Scientist: How does an antibody grip a surface where greasy methionines and small hydrophobic residues lie among charged side chains? The target is a bacterial NIPSNAP domain-containing protein, and the binder is an Fv, numbered sequentially along each chain.

Target sequence: MIIFQRTASIAPGKAGPALAFAHEIAKTFKAMTSLDLTVMMPVGGNPNRVAWRASYKDLAQMDEMTMKMMSDKNYMSQVASAADLFIPGSVNDEIWRTV

Starting design: VH: QVQLVQSGAEVKKPGASVKVSCKAFGYELFVFPIHWVRQAPGQGLEWVGWIRTVSGKTNYAQKFQGRVTMTRDTSISTAYMELSRLRSDDTAVYYCARQNFFGMAFDIWGQGTMVTVSS VL: DIQMTQSPSSVSASVGDRVTIACRASESISAYLNWYQQRPGKAPQLLIYAAAFLQSGVPSRFSGSGSGTDFTLTINSLQPEDFATYYCQQFEDLPWTFGGGTKLEIK

The predicted pose of the binder on its target:
């Protein structure tokens, strides 16, 4: 199984809009892929973060779903319009394989 | 350290072929697509094509269709670009670049490989 | 093919200045635009992706804006290391295409 996780730091005063955007992206992802994108908040550490997590059965599924999302102009417009909700340069992506 | 390391400079005659390598270091890089971009001396950047390293599927700019072949060897984390029927206007620095996770941009670039085509 | 037009082709500025570089697409590319910096003799480096997202490790003095056909890269408080050529690149439709570049020279 392949786990994708994206984390971003929320800009000052933007917690409400950032969480609304995160849930909107999760809805778009589900509609396009039929897969879940889980929105997460930290229980500890820096509290001004949000994360998204998806699980794929293998790398081929991740590649296919990623290309599907990237080809959708509505999805990409949603992402681009949210740039000011997050601290510049704070987006961090990780890809894991279960063992 | 994540990096892409390319093969050394090549000097070729018109009509020959060249094969440039791009080796990935620092993690399991072969989940990200690899792009090839060239830059003629004193000129801007030109996209040549890409390979999806997981599947091996390729797309080439129409200008290079029929002359370029992109491959990879996942066992050694290496991508290749072969350009055939070389002509003088193929003289350029050829870069490999990794596409980031959502396919938005080229976040890691190789150092470039100079290919000179002269008679 | 989508044509990308950058302006100006070159600019001279002083350390501490604010510099704005423009990029225009021949048709709407939504937010499918990236910005790269290329220092002399070096490979390009990603600055901004998806019009406005700052790449990790890039100084916050860089910012991007725009959508549709008109985009800008802004450098606030120019530093000596910002002497480079800047390229925009669309990724809306194949083939991916780059602007002609803007050379930034420090006075």
């Amino acid at each position: 199984m392949i786990i994708f996780q994206r984390t971003a730091s929320i800009a000052p005063g933007k917690a409400g809009p950032a969480l609304a955007f995160a849930h909107e992206i999760a809805k778009t992802f589900k509609a396009m892929t039929s897969l879940d994108l889980t929105v997460m908040m930290p229980v500890g550490g820096n509290p001004n973060r949000v994360a998204w997590r998806a699980s794929y059965k293998d790398l081929a599924q991740m590649d296919e779903m990623t290309m599907k999302m990237m080809s959708d102009k509505n999805y990409m417009s949603q992402v681009a319009s949210a740039a000011d909700l997050f601290i510049p340069g704070s987006v961090n992506d990780e890809i894991w394989r279960t063992v | 350290q994540v990096q892409l390391v390319q093969s050394g400079a090549e000097v070729k005659k018109p009509g020959a072929s060249v094969k440039v390598s791009c080796k990935a270091f620092g993690y399991e890089l072969f989940v990200f697509p690899i792009h090839w971009v060239r830059q003629a001396p004193g000129q801007g950047l030109e996209w040549v094509g890409w390979i999806r390293t997981v599947s091996g599927k390729t797309n080439y700019a129409q200008k290079f269709q029929g002359r370029v072949t992109m491959t990879r060897d996942t066992s050694i984390s290496t991508a290749y670009m072969e350009l055939s029927r070389l002509r003088s206007d193929d003289t350029a620095v050829y870069y490999c670049a990794r596409q980031n996770f959502f396919g938005m941009a080229f976040d890691i670039w190789g150092q470039g490989t100079m290919v000179t085509v002269s008679s | 093919d989508i044509q990308m037009t950058q302006s100006p082709s070159s600019v001279s500025a002083s350390v501490g200045d604010r510099v704005t570089i423009a990029c225009r697409a021949s048709e709407s590319i939504s937010a499918y635009l990236n910005w790269y910096q290329q220092r002399p003799g070096k490979a390009p480096q990603l600055l901004i992706y998806a019009a406005a997202f700052l790449q990790s490790g890039v100084p916050s003095r860089f910012s991007g804006s725009g959508s549709g056909t008109d985009f800008t890269l802004t450098i606030n408080s120019l530093q000596p290391e910002d002497f480079a050529t800047y390229y925009c690149q669309q990724f809306e439709d194949l083939p991916w295409t780059f602007g002609g570049g803007t050379k930034l020279e420090i006075k």

Colleague: We can compare each mutant with the baseline, the best design so far. Every structure and binding effect here is computed, not measured.

Scientist: Does heavy-chain Phe102Gly, in CDR-H3, make predicted binding stronger or weaker?

Colleague: Much weaker. The ring rests against target Phe4 and Arg6, and with glycine no reliable pose emerges. Losing the side chain probably removes packing and loosens the loop.

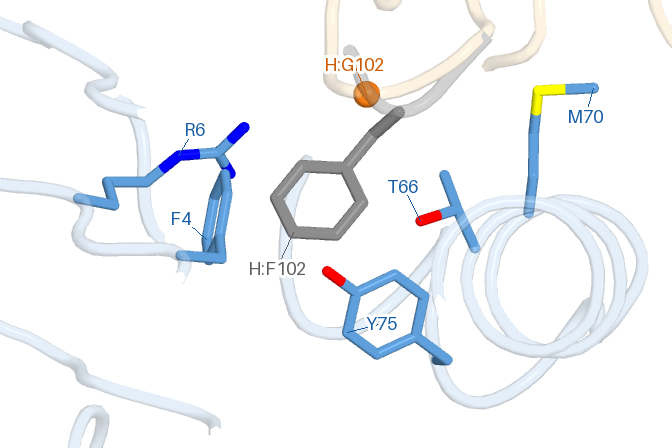
Heavy-chain Phe102Gly, with the old side chain gray, the new residue orange, and target residues including Phe4 and Arg6 blue. Dashes in these pictures mark polar contacts in a single prediction; the text follows the consensus of the predictions, so the two can differ.

Scientist: What affinity change is expected for heavy-chain Phe102Gln?

Colleague: A large increase, making this the baseline. Glutamine trades the ring's contacts for target Val91 and Asp93, hydrogen-bonding to the aspartate. The heavy-chain Phe101 backbone also gains a hydrogen bond to target Arg6. A neutral amide seems well suited to these oppositely charged neighbours.

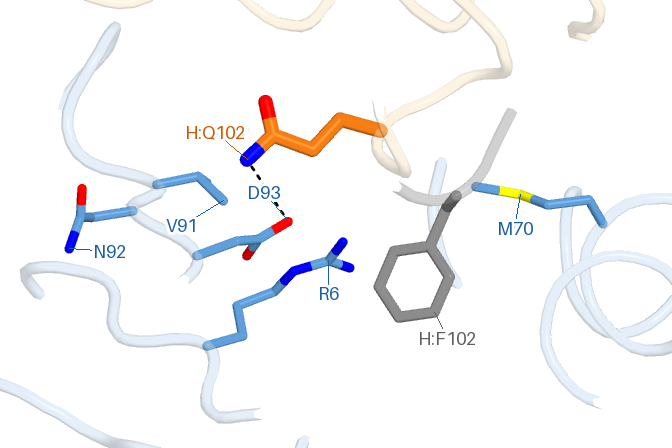
Heavy-chain Phe102Gln, with the old binder laid onto the new pose, near target Arg6, Val91 and Asp93.

Scientist: True or false: heavy-chain Gln99Ile, also in CDR-H3, hardly changes predicted binding.

Colleague: False; it deteriorates sharply. Glutamine only grazes target Met67, yet the mutant cannot be placed with confidence. That faint contact doesn't explain the loss.

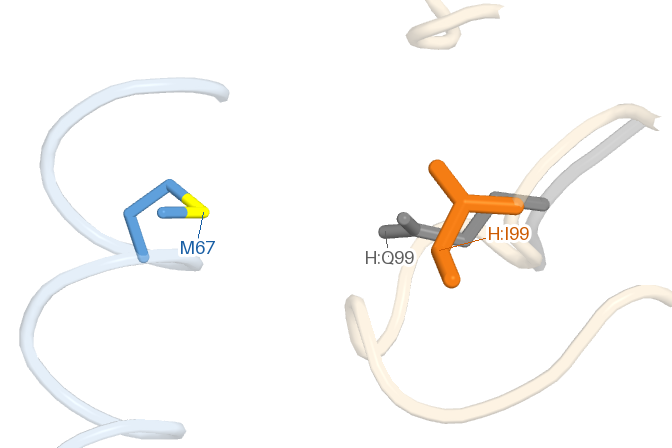
Heavy-chain Gln99Ile near target Met67.

Scientist: Is modelled binding stronger or weaker with heavy-chain Gln99Leu?

Colleague: Weaker. Leucine makes no lasting target contact. Heavy-chain Trp50 loses target Met67, and heavy-chain Phe101 loses target Thr66 and its Arg6 bond, so glutamine may help position its neighbours.

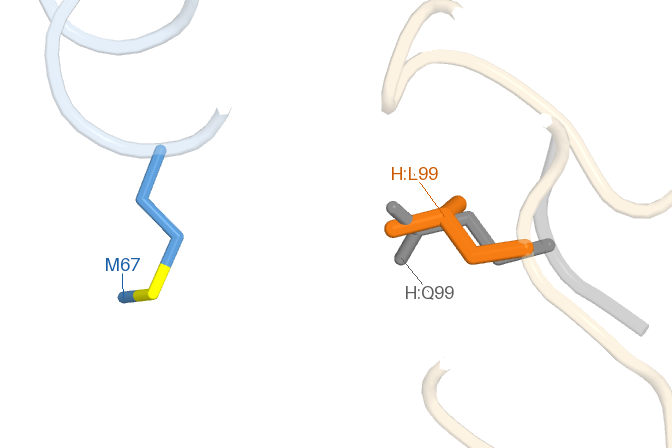
Heavy-chain Gln99Leu near target Met67.

Scientist: What should happen to affinity with heavy-chain Gln102Glu plus light-chain Phe53Leu, in CDR-L2?

Colleague: A large predicted decrease. Glutamate forms a salt bridge with target Arg6, but replaces the hydrogen bond to Asp93 with a nearby like charge. The heavy-chain Phe101 backbone bond goes too. Leucine keeps the ring's contacts with target Val79 and Ala83. Repulsion is plausible, though neither edit is isolated.

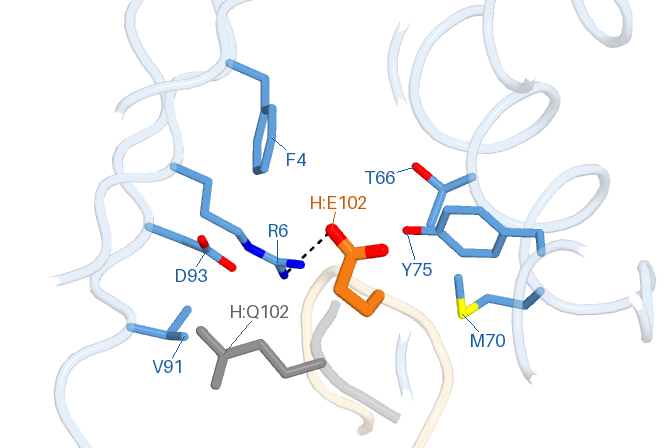
Heavy-chain Gln102Glu near target Arg6, Val91 and Asp93.

Scientist: True or false: light-chain Phe53Arg leaves computed binding about the same.

Colleague: False; it falls steeply, and no dependable pose remains. Target Val79 and Ala83, where the ring sits, probably offer a charged group little compensation for shedding water.

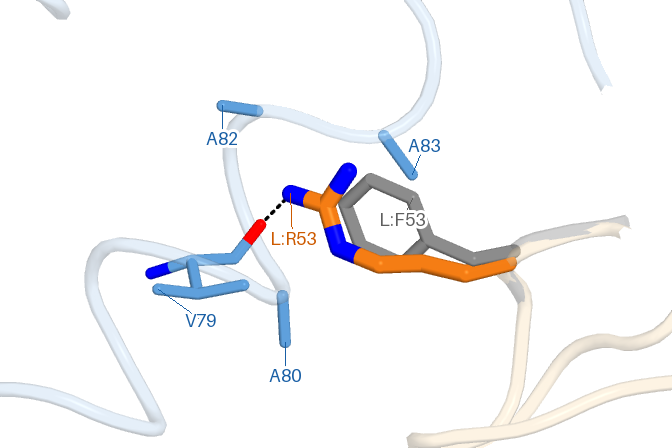
Light-chain Phe53Arg near target Val79 and Ala83.

Scientist: Take light-chain Tyr32Phe, in CDR-L1, with light-chain Tyr49Ala, in the framework. Stronger or weaker?

Colleague: Predicted binding is much weaker. Phenylalanine still meets target Lys73 and Met76 and adds Ser77, but lacks the hydroxyl that bonds to the Met70 and Asp72 backbone. Alanine loses a glancing contact with target Val91, and CDR-H3 contacts loosen too. Either edit could be responsible.

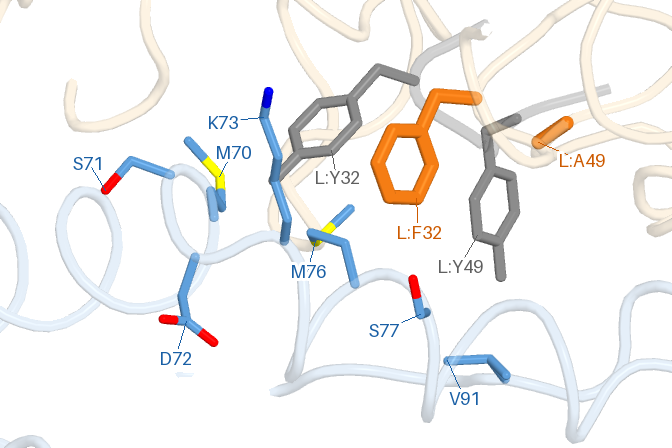
Light-chain Tyr32Phe and Tyr49Ala near target Met70, Asp72, Lys73 and Val91.

Scientist: What is the expected affinity change for light-chain Phe53Ile?

Colleague: A decrease. Isoleucine still touches target Val79 and Ala83, but light-chain Tyr32 loses its bond to target Met70, despite gains elsewhere. A broad ring may seat the light chain better than a branched side chain does.

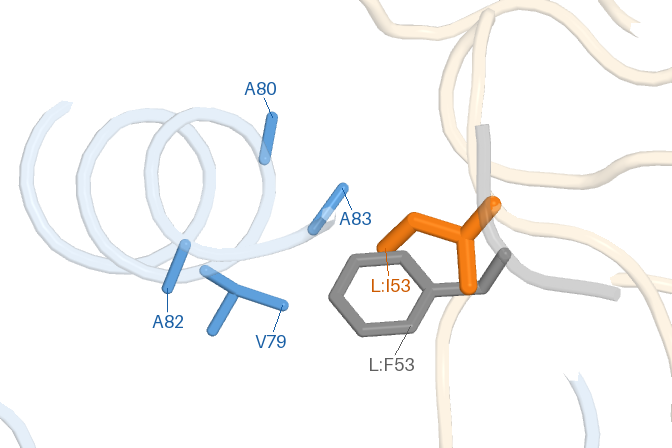
Light-chain Phe53Ile near target Val79 and Ala83.

Scientist: True or false: heavy-chain Gly103Asp, in CDR-H3, with light-chain Ser56Val, in CDR-L2, makes little difference.

Colleague: False; predicted binding deteriorates. Where glycine skims target Met70, aspartate forms a salt bridge with Arg6, while valine, like serine, stays peripheral. However, heavy-chain Phe101 and Gln102 lose their bonds to target Arg6 and Asp93. The new bridge may disrupt that network, though valine could contribute.

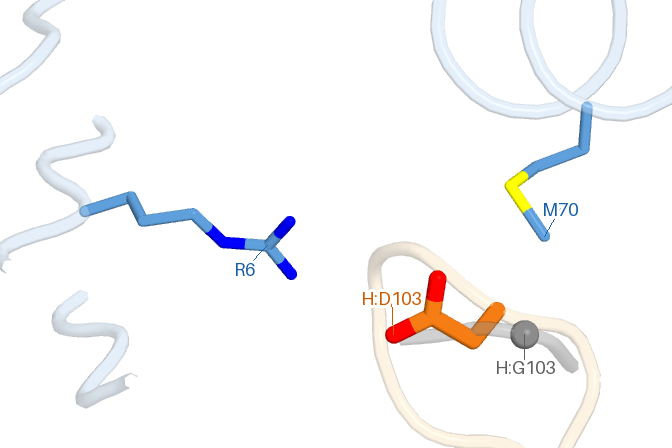
Heavy-chain Gly103Asp near target Arg6 and Met70.

Scientist: Does heavy-chain Gln99Val strengthen or weaken modelled binding?

Colleague: It weakens it. Valine finds no steady partner, and as with leucine, heavy-chain Trp50 leaves target Met67 and the backbone bond to target Arg6 disappears. All three hydrophobic replacements suggest that glutamine's polarity supports the loop's shape.

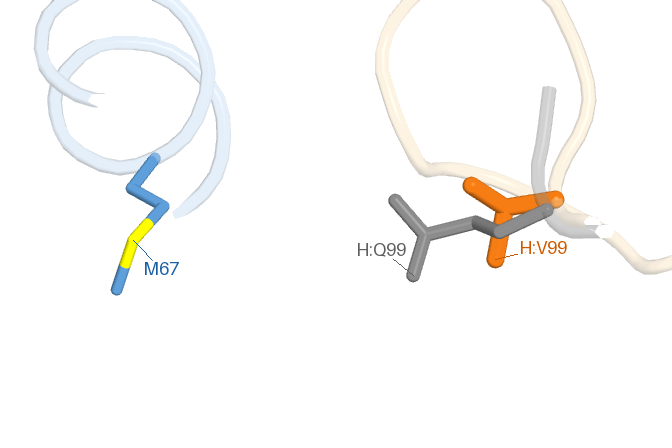
Heavy-chain Gln99Val near target Met67.

Scientist: How is affinity expected to move with heavy-chain Gln102Ile?

Colleague: Down. Isoleucine leans on target Arg6 instead of Val91 and Asp93, and heavy-chain Phe101 loses its backbone bond. A hydrocarbon side chain apparently cannot replace the amide's hydrogen bonding.

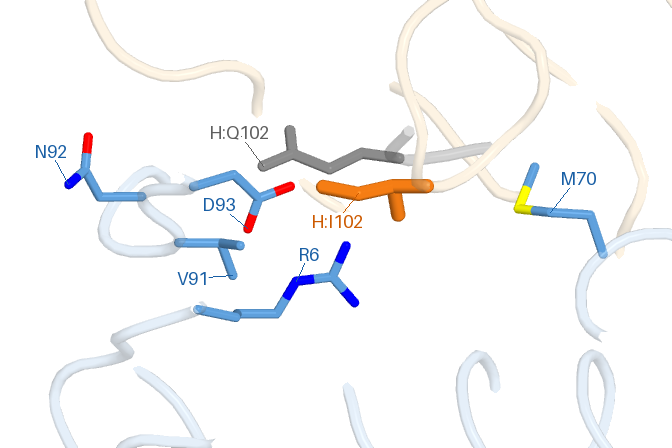
Heavy-chain Gln102Ile near target Arg6, Val91 and Asp93.

Scientist: True or false: heavy-chain Val54Leu, in CDR-H2, with light-chain Tyr49Phe barely alters predicted binding.

Colleague: False; it worsens greatly, with no trustworthy pose. Valine fits against target Leu59 and Ala60, and tyrosine brushes target Val91. Leucine might crowd its site, or the lost hydroxyl might matter; the pair leaves that open.

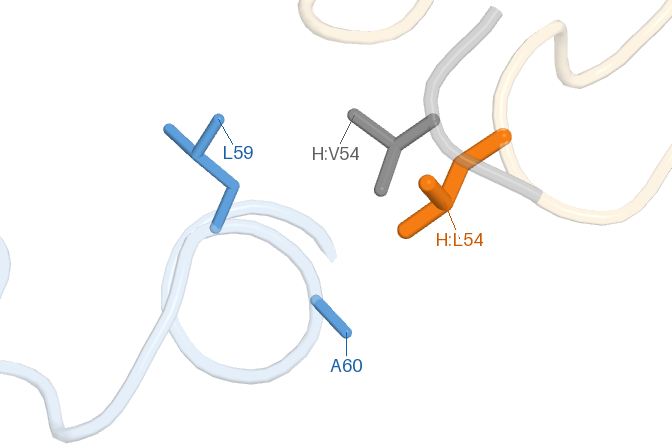
Heavy-chain Val54Leu near target Leu59 and Ala60.

Scientist: Stronger or weaker for heavy-chain Gln102Tyr?

Colleague: Much weaker, as modelled. Tyrosine lies against target Arg6 and Asp93, but both the Asp93 hydrogen bond and the heavy-chain Phe101 backbone bond vanish. Having a donor seems insufficient without suitable size and geometry.

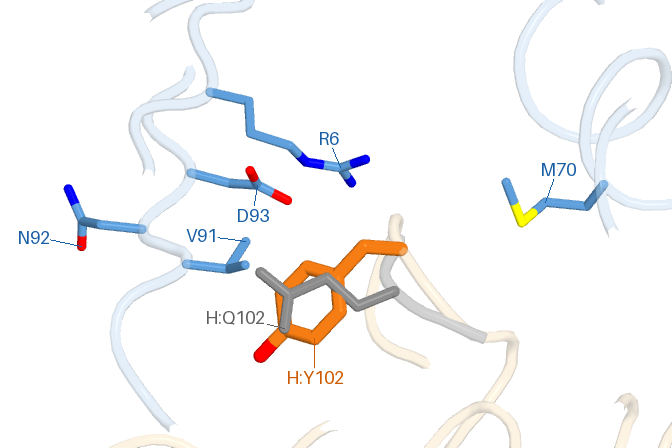
Heavy-chain Gln102Tyr near target Arg6 and Asp93.

Scientist: What affinity change is predicted for heavy-chain Phe101Asn with light-chain Phe53Trp?

Colleague: A large increase, and both edits join the baseline. Asparagine gives up target Met62, Thr66, Ile95 and the Arg6 bond, and hydrogen-bonds to Asp93, while heavy-chain Gln102 shifts toward target Arg6. Tryptophan keeps target Val79 and Ala83, adds Ala82, Phe86 and Val91, and bonds to the Val79 backbone. Its larger ring and NH plausibly suit that patch, but neither edit can take sole credit.

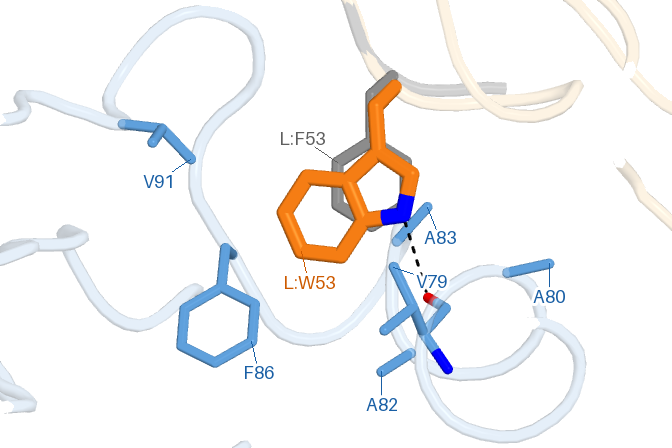
Light-chain Phe53Trp near target Val79, Ala82, Ala83, Phe86 and Val91.

Scientist: True or false: light-chain Ala50Tyr and Leu54Ile, both in CDR-L2, have little effect together.

Colleague: False; computed binding drops sharply. Tyrosine presses on target Met76, Val79 and Ala80, a surface alanine scarcely reaches. Isoleucine keeps target Pro88 and adds a backbone bond to Gly89. Yet heavy-chain Met104 loses target Met76, and light-chain Tyr32 its bond to target Met70. Added bulk may displace neighbours, though the edits aren't separated.

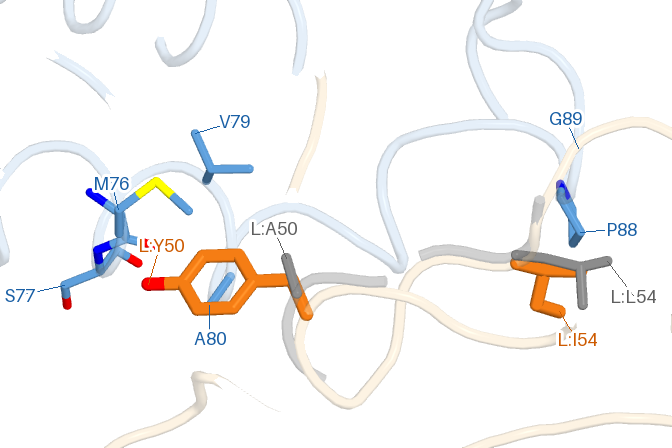
Light-chain Ala50Tyr and Leu54Ile near target Met76, Ala80, Pro88 and Gly89.

Scientist: Is predicted binding stronger or weaker with heavy-chain Arg52Leu, in CDR-H2?

Colleague: Far weaker. Arginine forms a salt bridge with target Asp63 and lies along Met67, whereas leucine hardly reaches Asp63. Losing the charge pair is the likely cost.

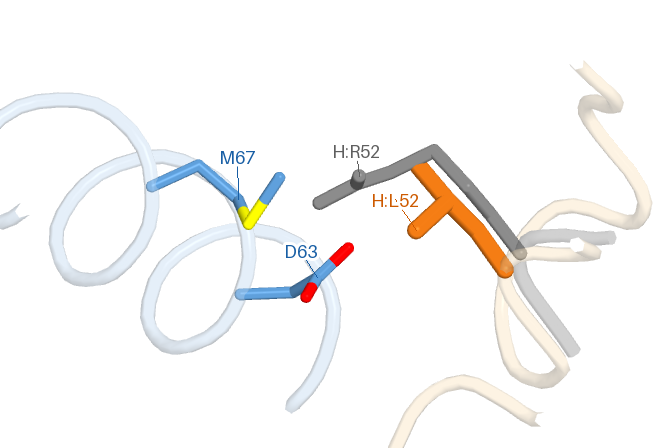
Heavy-chain Arg52Leu near target Asp63 and Met67.

Scientist: And the expected affinity change for heavy-chain Arg52His?

Colleague: A decrease, though a milder one. Histidine hydrogen-bonds to target Asp63 but lacks the salt bridge and Met67 contact. A polar partner appears to recover only part of what arginine provides.

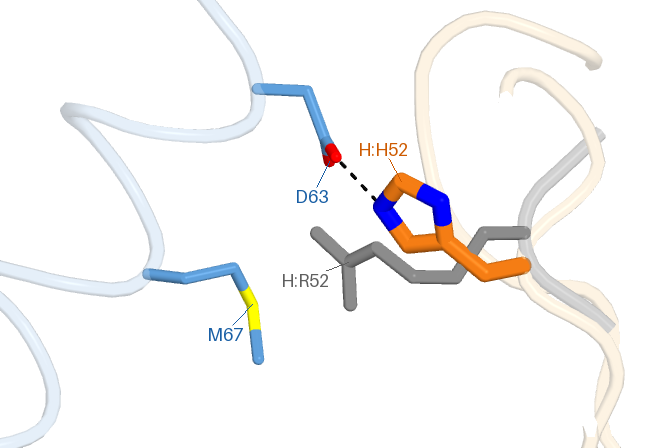
Heavy-chain Arg52His near target Asp63 and Met67.

Scientist: True or false: heavy-chain Phe30Arg, in CDR-H1, changes predicted binding very little.

Colleague: False; it improves, and the edit is kept. Phenylalanine has no consistent target contact, while arginine rests on target Leu59, and heavy-chain Val54 gains target Asp63. This packing may outweigh the like charge of nearby target Arg97.

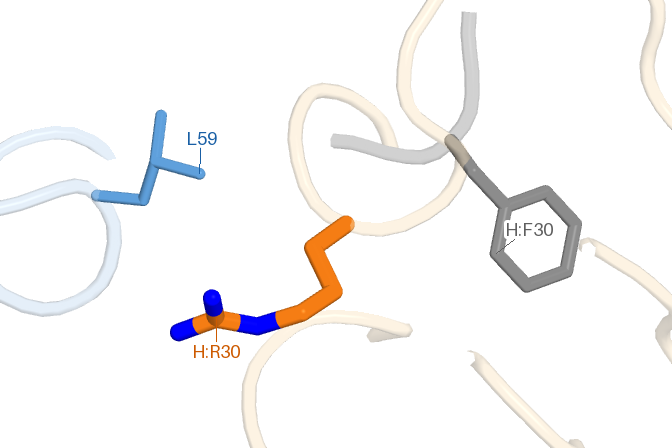
Heavy-chain Phe30Arg near target Leu59.

Scientist: Which design comes out best overall?

Colleague: The one carrying heavy-chain Phe30Arg, Phe101Asn and Phe102Gln with light-chain Phe53Trp. It is predicted to bind far better than the start, with a confidently modelled interface.

Final design: VH: QVQLVQSGAEVKKPGASVKVSCKAFGYELRVFPIHWVRQAPGQGLEWVGWIRTVSGKTNYAQKFQGRVTMTRDTSISTAYMELSRLRSDDTAVYYCARQNNQGMAFDIWGQGTMVTVSS VL: DIQMTQSPSSVSASVGDRVTIACRASESISAYLNWYQQRPGKAPQLLIYAAAWLQSGVPSRFSGSGSGTDFTLTINSLQPEDFATYYCQQFEDLPWTFGGGTKLEIK

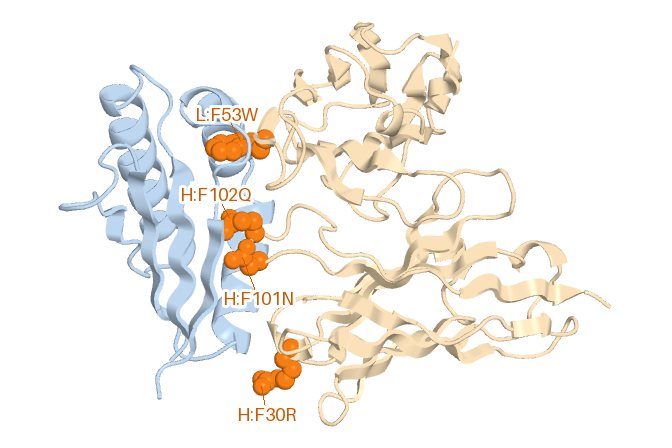
The whole final complex, with the target pale blue, the binder pale orange, and side chains that differ from the start as orange spheres.

Scientist: So what does this target want from a binder?

Colleague: The predictions favor neutral amides in CDR-H3. In the final model, heavy-chain Asn101 bonds to target Asp93, heavy-chain Gln102 bonds to target Tyr75 beside Phe4 and Arg6, and heavy-chain Gln99 seems to act indirectly. They favor a large aromatic at light-chain 53, over target Val79 and Ala83, although tryptophan's gain comes only alongside heavy-chain Asn101. Arginine is preferred at heavy-chain 52, facing target Asp63, and at heavy-chain 30, against target Leu59. Paired edits give weaker grounds for keeping light-chain Tyr32 and compact residues at light-chain 50 and heavy-chain 54 and 103.

The predictions disfavor aliphatic residues at heavy-chain 99, glycine, isoleucine or aromatic rings at heavy-chain 102, arginine at light-chain 53, and giving up the salt bridge to target Asp63.